Biochemist: The target is ribonuclease M5, the 5S rRNA maturation endonuclease from Desulfurobacteriaceae.

Target sequence: MEGKELKHFLVRLRQFNLKHPDWAVLVEGKRDRRALERLGVENVIDLKGRKFHDVAEYLSENFRGVVLLTDFDPEGEEIFNKLSRILKGYGLKVDGSFREELRQTGVKFVEKIVEELRRRDGI

Starting nanobody: EVQLVESGGGLVQPGRSLTLSCAASGFTFRHFIMGWYRQAPGKQRELVAAISSSNTYYADSVKGRFTISRDNAKNSIYLQMNSLRPEDTALYYCAAFFPPRRKLYWGQGTQVTVSS

Predicted complex (target, then binder):
Amino acid sequence: MEGKELKHFLVRLRQFNLKHPDWAVLVEGKRDRRALERLGVENVIDLKGRKFHDVAEYLSENFRGVVLLTDFDPEGEEIFNKLSRILKGYGLKVDGSFREELRQTGVKFVEKIVEELRRRDGI
Amino acid sequence: EVQLVESGGGLVQPGRSLTLSCAASGFTFRHFIMGWYRQAPGKQRELVAAISSSNTYYADSVKGRFTISRDNAKNSIYLQMNSLRPEDTALYYCAAFFPPRRKLYWGQGTQVTVSS
């Protein structure tokens, strides 16, 4: 059950990439980005320790929209809310539906998606 | 400068096959999402198939009949269209997304007409 839902999330995100090539997937850190790239996700950008306004400016110049994926701890929730407002202020569309789907799979950290897929598959 | 040139369109009978080609130049090919779109008269342009380094996408209307592929050595993508139907009649466009410019590049299009 859990592994199937996580696989569904991944399939949906990969398909979204191809349907909306002008959207980025924004994550907190380099390990998050590497995890998603390993799983075949395109247009993944990390914060790289930059100020949120600098990241938003960069994204607004290069993309139309952003799938925002932050971790599900209290800090990640605060980042999601603040960054969503800033990104929208730069004219970007912001998607939170992928983050909500990932939350419902029970994954706690974006960087651990690969490990969780292996654990849940039991293979 | 980015250029996309489509070829392979034509008039075919229902049930037959065509292969569309798109030659790309002016950029490093393997890092970009590319796709085929089509536009029938009076309709909006729609995504038919797309390809990245790792994944493919197909519209429901063409799944099982069309296959997108790429050849990085030739800087080309292809659309193999089998079991063609009259509703596949459209102008088919090759497209590439180049993130540094937030820009979708388009070819000129190649006409596919499926008619008895």

Structural biologist: Every structure and outcome here is computed, and none is measured.

Biochemist: What comes of giving the binder asparagine in place of both Ser54 and Arg101, and leucine in place of Phe97?

Structural biologist: That candidate ranks far worse than the starting design, which remains the template, our running best. No reliable binding arrangement emerges. Ser54 and Arg101 only graze the target, whereas Phe97 in CDR3 rests against target Pro21, Asp22 and Phe63, so I suspect the lost ring.

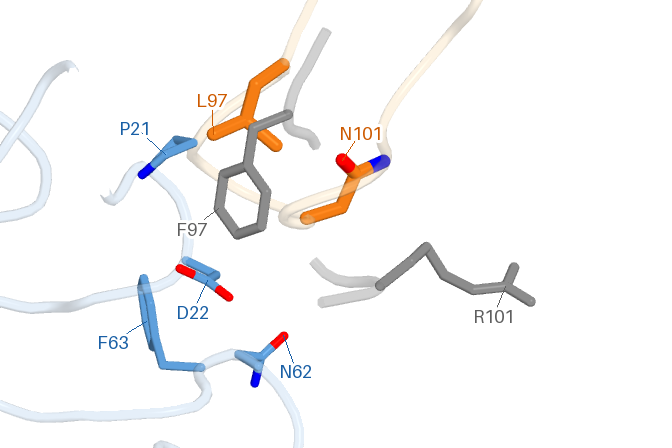
Leucine in place of Phe97 and asparagine in place of Arg101 near target Pro21, Asp22, Asn62 and Phe63, with old side chains gray, new ones orange and target residues blue. Here and below, any dashes link polar atoms that lie close in one sampled model; only those that persist from model to model count as bonds in the text.

Biochemist: And tryptophan in place of Asn55, with histidine in place of Pro99?

Structural biologist: The pair scores far below the template, with no convincing placement. Asn55 in CDR2 contacts target Arg14 and Leu18 and hydrogen-bonds to the target's Gly40 backbone, while Pro99 meets target Phe63. Larger rings may not fit there.

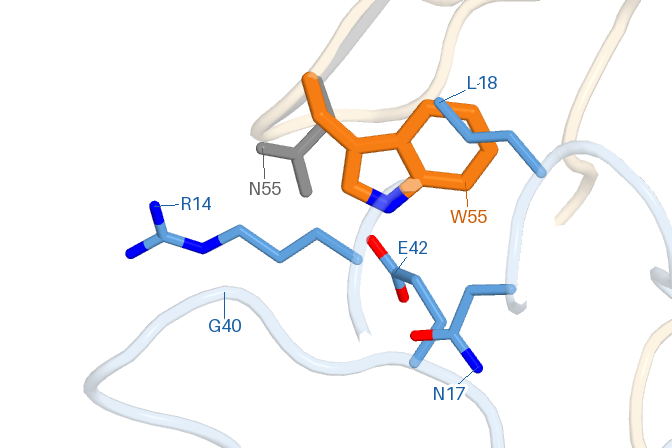
Tryptophan in place of Asn55, overlaid on the template's pose near target Arg14, Leu18 and Gly40.

Biochemist: What about aspartate in place of Tyr57 and histidine in place of Pro100?

Structural biologist: This candidate is far less likely to bind, by the model, and its position is uncertain. Pro100 makes little contact, but Tyr57 lies against Gln15, Leu18 and Lys19 on a target helix. A short, charged aspartate probably cannot cover that surface.

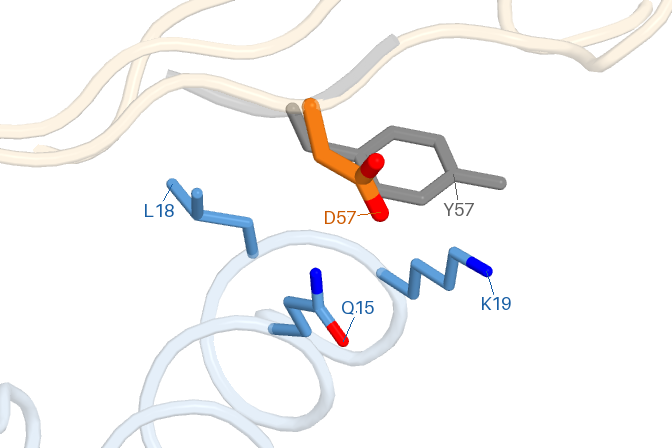
Aspartate in place of Tyr57, beside target Gln15, Leu18 and Lys19.

Biochemist: Take glycine in place of Ser52, tyrosine in place of Phe97 and lysine in place of Arg102.

Structural biologist: That ranks better and becomes the template. Tyr97 keeps the ring's contacts and adds a hydrogen bond to the target's Asn62 backbone, presumably through its hydroxyl. Gly52 gives up serine's hydrogen bond to target Glu42, but the binder's Ser53 backbone gains one. Lys102 retains a bond to the target's Ser60 backbone and now touches target Arg64, despite their like charges. No single mutation can take the credit.

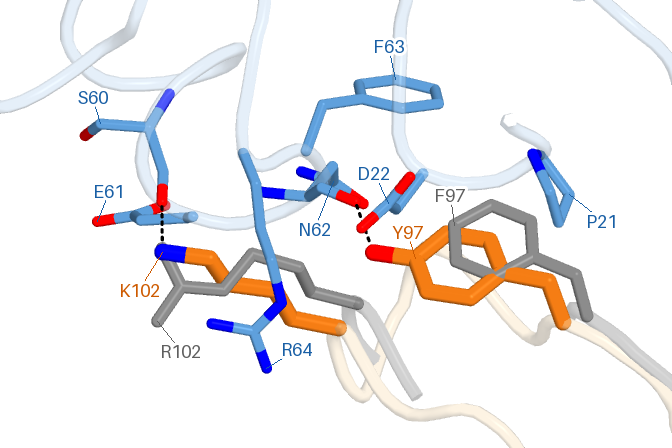
Lysine in place of Arg102 and tyrosine in place of Phe97, with target Pro21, Asp22 and Ser60 through Arg64.

Biochemist: How does serine in place of Gly52 fare with aspartate in place of Tyr97?

Structural biologist: They are predicted to impair binding severely, leaving no dependable complex. The starting design accommodates serine, so suspicion falls on aspartate, which removes the ring and would bring negative charge near target Asp22.

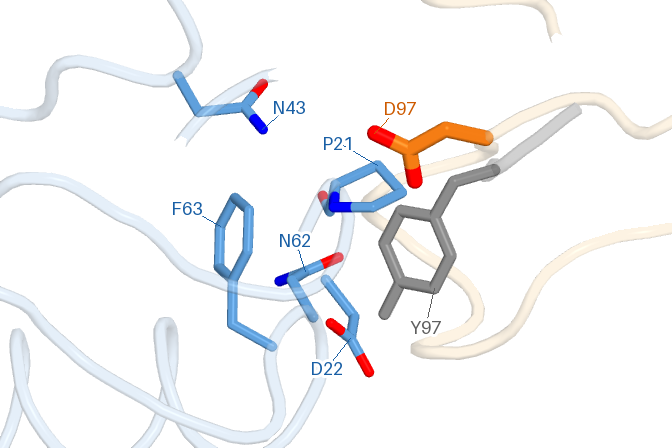
Aspartate in place of Tyr97, near target Pro21, Asp22 and Phe63.

Biochemist: And valine in place of Ile33, plus leucine in place of Tyr97?

Structural biologist: The candidate ranks far worse and cannot be placed reliably. Ile33 in CDR1 nestles against target Leu18, Pro21 and Glu42. Valine has less reach, and leucine lacks tyrosine's ring and hydroxyl, so both could loosen the fit around target Pro21.

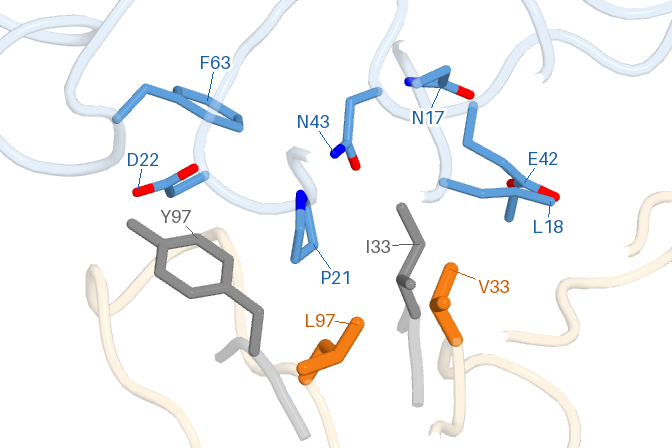
Valine in place of Ile33 and leucine in place of Tyr97, near target Leu18, Pro21 and Asp22.

Biochemist: Suppose we have serine in place of Ile33 and lysine in place of Gly52.

Structural biologist: Binding is much less likely, by the model, with no clear docking geometry. Serine would give up hydrophobic contact with target Leu18 and Pro21, while lysine may crowd the space that glycine leaves beside target Glu42.

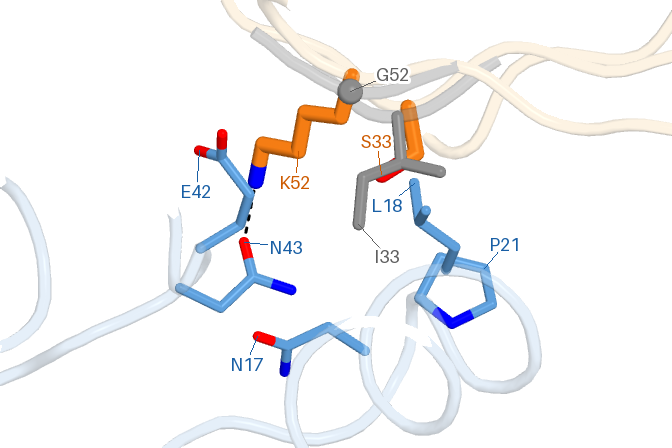
Serine in place of Ile33 and lysine in place of Gly52, near target Leu18, Pro21 and Glu42.

Biochemist: What does phenylalanine do in place of both Tyr57 and Tyr97?

Structural biologist: It scores far below the template. Both rings still meet the target, but Phe57 loses target Gln15, and Phe97 loses the hydrogen bond to target Asn62. Binder Lys102 also leaves target Arg64. At least one hydroxyl appears to matter.

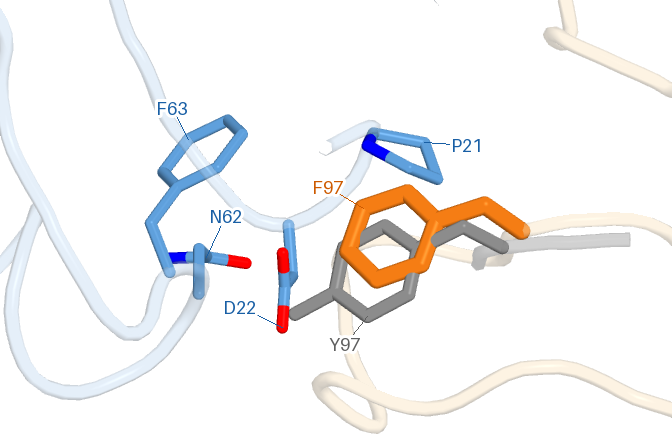
Phenylalanine in place of Tyr97, beside target Pro21, Asp22, Asn62 and Phe63.

Biochemist: And proline in place of Ile33, with arginine in place of Lys102?

Structural biologist: That ranks worse. Pro33 misses target Pro21, and binder Asn55 trades its bond to target Gly40 for contact with target Leu18. Arg102 adds a hydrogen bond to the target's Phe63 backbone, apparently too little to compensate.

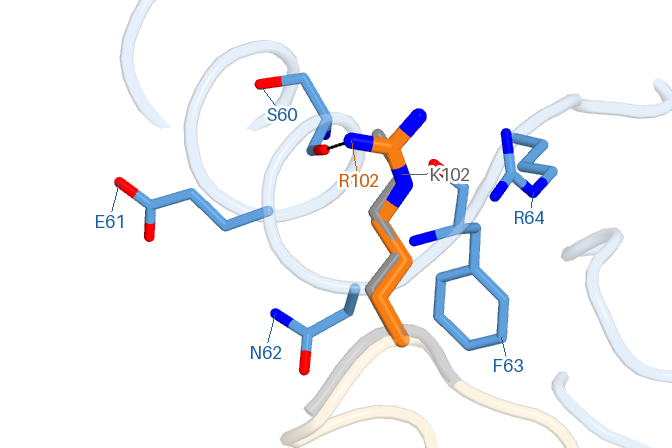
Arginine in place of Lys102, alongside target Ser60 through Arg64.

Biochemist: What about phenylalanine in place of both Ala50 and Lys102?

Structural biologist: This is predicted to impair binding greatly, and no trustworthy arrangement appears. Ala50 already touches target Leu18, so a ring may be too bulky. Phe102 also lacks a side-chain donor for the target's Ser60 backbone.

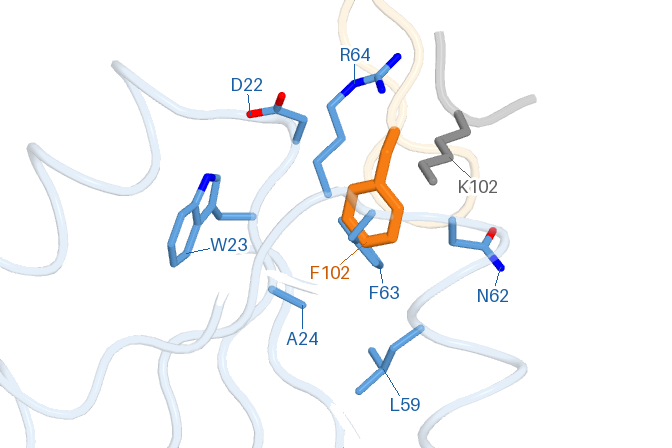
Phenylalanine in place of Lys102, overlaid on the template's pose near target Asn62, Phe63 and Arg64.

Biochemist: Consider leucine in place of both Tyr97 and Pro99, with glycine in place of Lys102.

Structural biologist: The candidate ranks far worse, without a well-defined complex. All three original residues contact target Phe63, and two hydrogen-bond to nearby target backbone. Removing those polar groups and the rigid proline plausibly undoes CDR3's fit.

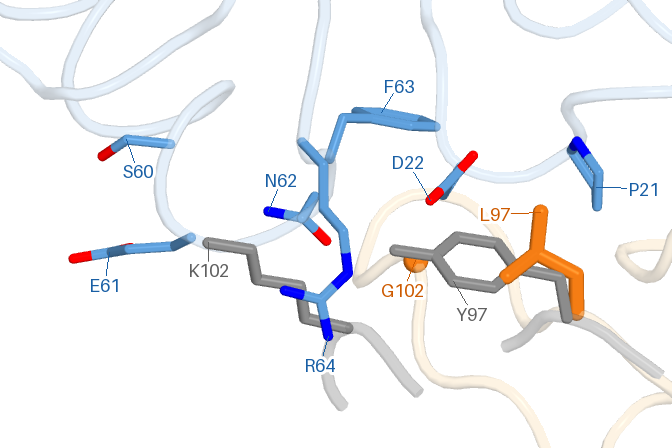
Glycine in place of Lys102 and leucine in place of Tyr97, overlaid on the template's pose near target Pro21, Ser60 and Phe63.

Biochemist: And glutamate in place of both Ser54 and Tyr57?

Structural biologist: It scores far below the template and has no credible placement. Glu54 might repel target Glu42, while Glu57 sacrifices the ring covering target Leu18. Any attraction to target Lys19 seems insufficient.

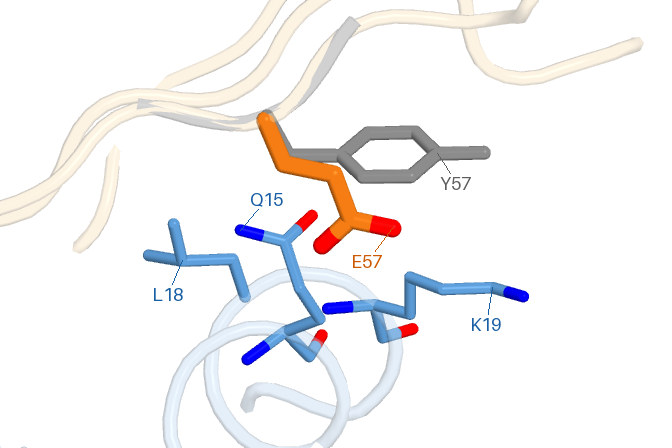
Glutamate in place of Tyr57, overlaid on the template's pose beside target Gln15, Leu18 and Lys19.

Biochemist: How about arginine in place of Ser54 and isoleucine in place of Tyr97?

Structural biologist: By the model, this candidate is far less likely to bind, and its orientation is unresolved. Branched isoleucine cannot reproduce tyrosine's flat face or its bond to target Asn62, though arginine may contribute too.

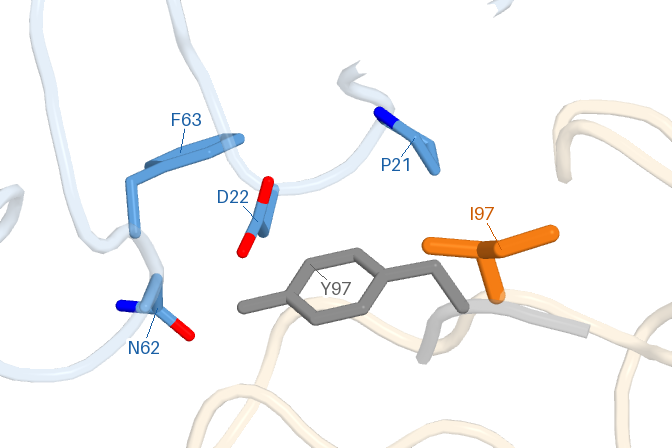
Isoleucine in place of Tyr97, near target Pro21, Asp22, Asn62 and Phe63.

Biochemist: What follows from leucine in place of Ser54 and methionine in place of Leu104?

Structural biologist: They are predicted to improve binding, and both enter the template. Where serine only brushes target Gly40, Leu54 settles against it, perhaps because glycine leaves backbone accessible to a larger nonpolar group. Met104 grazes target Pro21, whereas Leu104 has no consistent contact. Position 54 offers the clearer explanation, but its effect is not isolated.

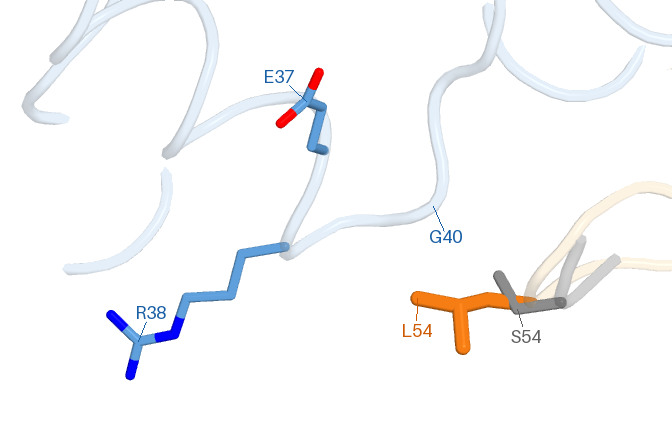
Leucine in place of Ser54, near target Glu37, Arg38 and Gly40.

Biochemist: And serine in place of Ala50, with isoleucine in place of Tyr57?

Structural biologist: That ranks far worse, with no reliable fit. Both original residues touch target Leu18. Adding a polar hydroxyl and removing a broad ring probably suits that hydrophobic side chain poorly.

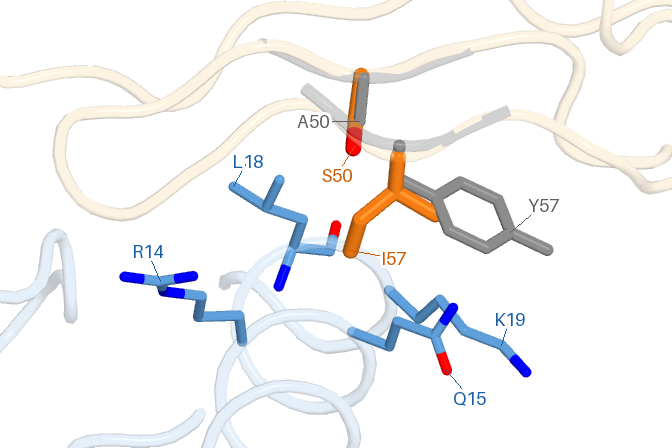
Isoleucine in place of Tyr57 and serine in place of Ala50, overlaid on the template's pose near target Gln15, Leu18 and Lys19.

Biochemist: What about arginine in place of Phe32 and leucine in place of Phe98?

Structural biologist: This candidate scores above the template and replaces it. Neither position consistently touches the target, before or after. Elsewhere, binder Asn55 gains a hydrogen bond to the target's Leu39 backbone, and binder Tyr97 loses contact with target Phe63. The loops may shift, but direct contacts do not explain the gain.

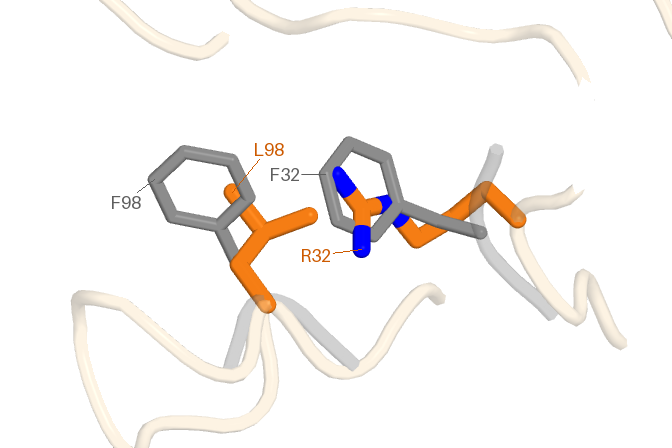
Arginine in place of Phe32 and leucine in place of Phe98, with no target residue close enough to draw.

Biochemist: Take lysine in place of Tyr97 and threonine in place of Pro99.

Structural biologist: Together they rank far worse. Lys97 keeps the bond to target Asn62 and touches target Phe63, but leaves target Asp22. Thr99 only skims target Phe63, and binder Asn55 and Lys102 lose hydrogen bonds to target Leu39 and Arg64, respectively. Keeping a donor at position 97 seems insufficient.

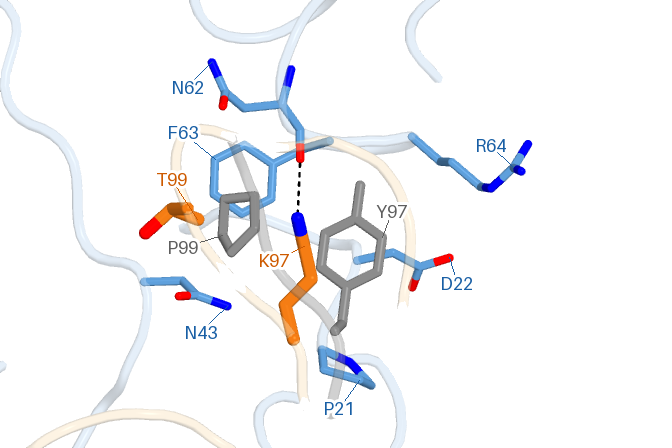
Lysine in place of Tyr97 and threonine in place of Pro99, near target Pro21, Asp22, Asn62 and Phe63.

Biochemist: And arginine in place of His31, tyrosine in place of Gly52 and glutamine in place of Met104?

Structural biologist: The combination is predicted to impair binding sharply. Positions 31 and 104 remain marginal contacts. Tyr52 presses against target Gly40 and Glu42, and binder Arg32 forms a salt bridge with that glutamate. However, binder Ser53 loses its hydrogen bonds to it, and binder Leu54 leaves target Gly40. The bulky ring may displace its neighbors.

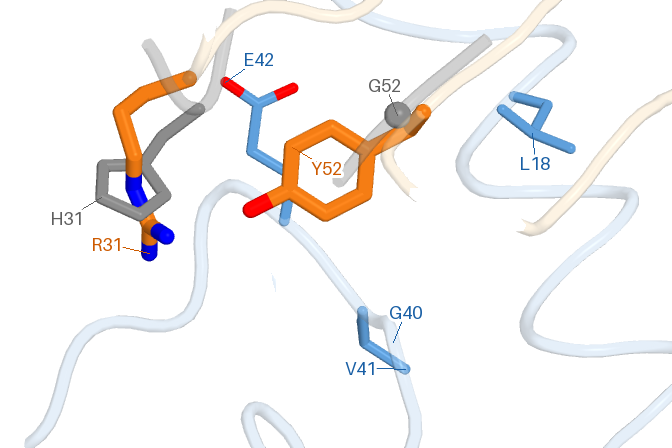
Tyrosine in place of Gly52 and arginine in place of His31, near target Leu18, Gly40 and Glu42.

Biochemist: What happens with serine in place of Gly52 and phenylalanine in place of Tyr97?

Structural biologist: Restoring those starting residues scores below the template. Ser52 contacts target Glu42 without a hydrogen bond. Phe97 stays against target Pro21 and Asp22 but cannot bond to target Asn62, again suggesting that the hydroxyl helps.

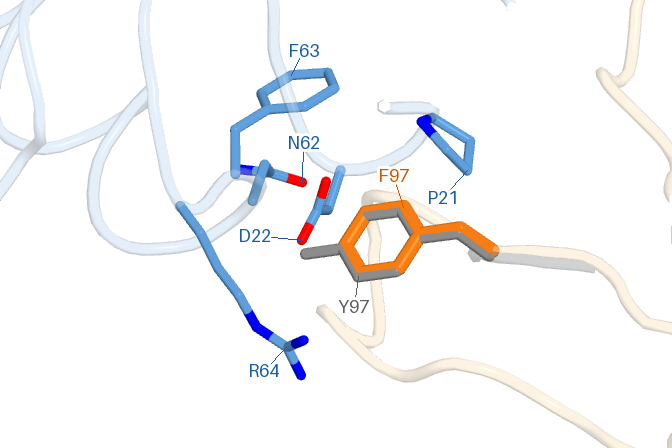
Phenylalanine in place of Tyr97, near target Pro21, Asp22 and Asn62.

Biochemist: Which design is best overall?

Structural biologist: The current template, carrying Arg32, Gly52, Leu54, Tyr97, Leu98, Lys102 and Met104. It ranks far better than the start, and its interface is predicted with confidence.

Final sequence: EVQLVESGGGLVQPGRSLTLSCAASGFTFRHRIMGWYRQAPGKQRELVAAIGSLNTYYADSVKGRFTISRDNAKNSIYLQMNSLRPEDTALYYCAAYLPPRKKMYWGQGTQVTVSS

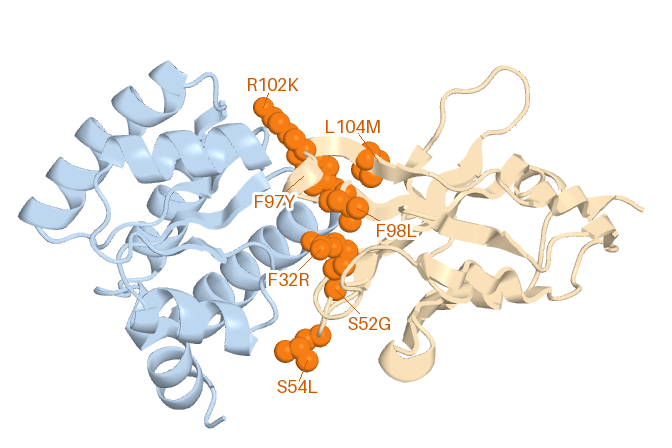
The final complex, with the target pale blue, the binder pale orange and side chains that differ from the start as orange spheres.

Biochemist: So what does this target want from a binder?

Structural biologist: The predictions favor nonpolar cover for target Leu18 and Pro21, with hydrogen bonds to the surrounding backbone. On the binder, that means isoleucine at 33, small alanine at 50 and tyrosines at 57 and 97, each offering a ring and a hydroxyl.

In CDR2, they favor tiny Gly52, Ser53 bonding to target Glu42, nonpolar Leu54 against target Gly40, and Asn55 bonding to the target's Leu39 and Gly40 backbone. In CDR3, they favor Pro99 against target Phe63 and a long donor such as Lys102 reaching target Ser60.

Mutations always come in groups here, so individual preferences are inferences. Still, the predictions argue against acidic or aliphatic replacements for either tyrosine, a smaller residue at 33, and bulk at 50, 52 or 55.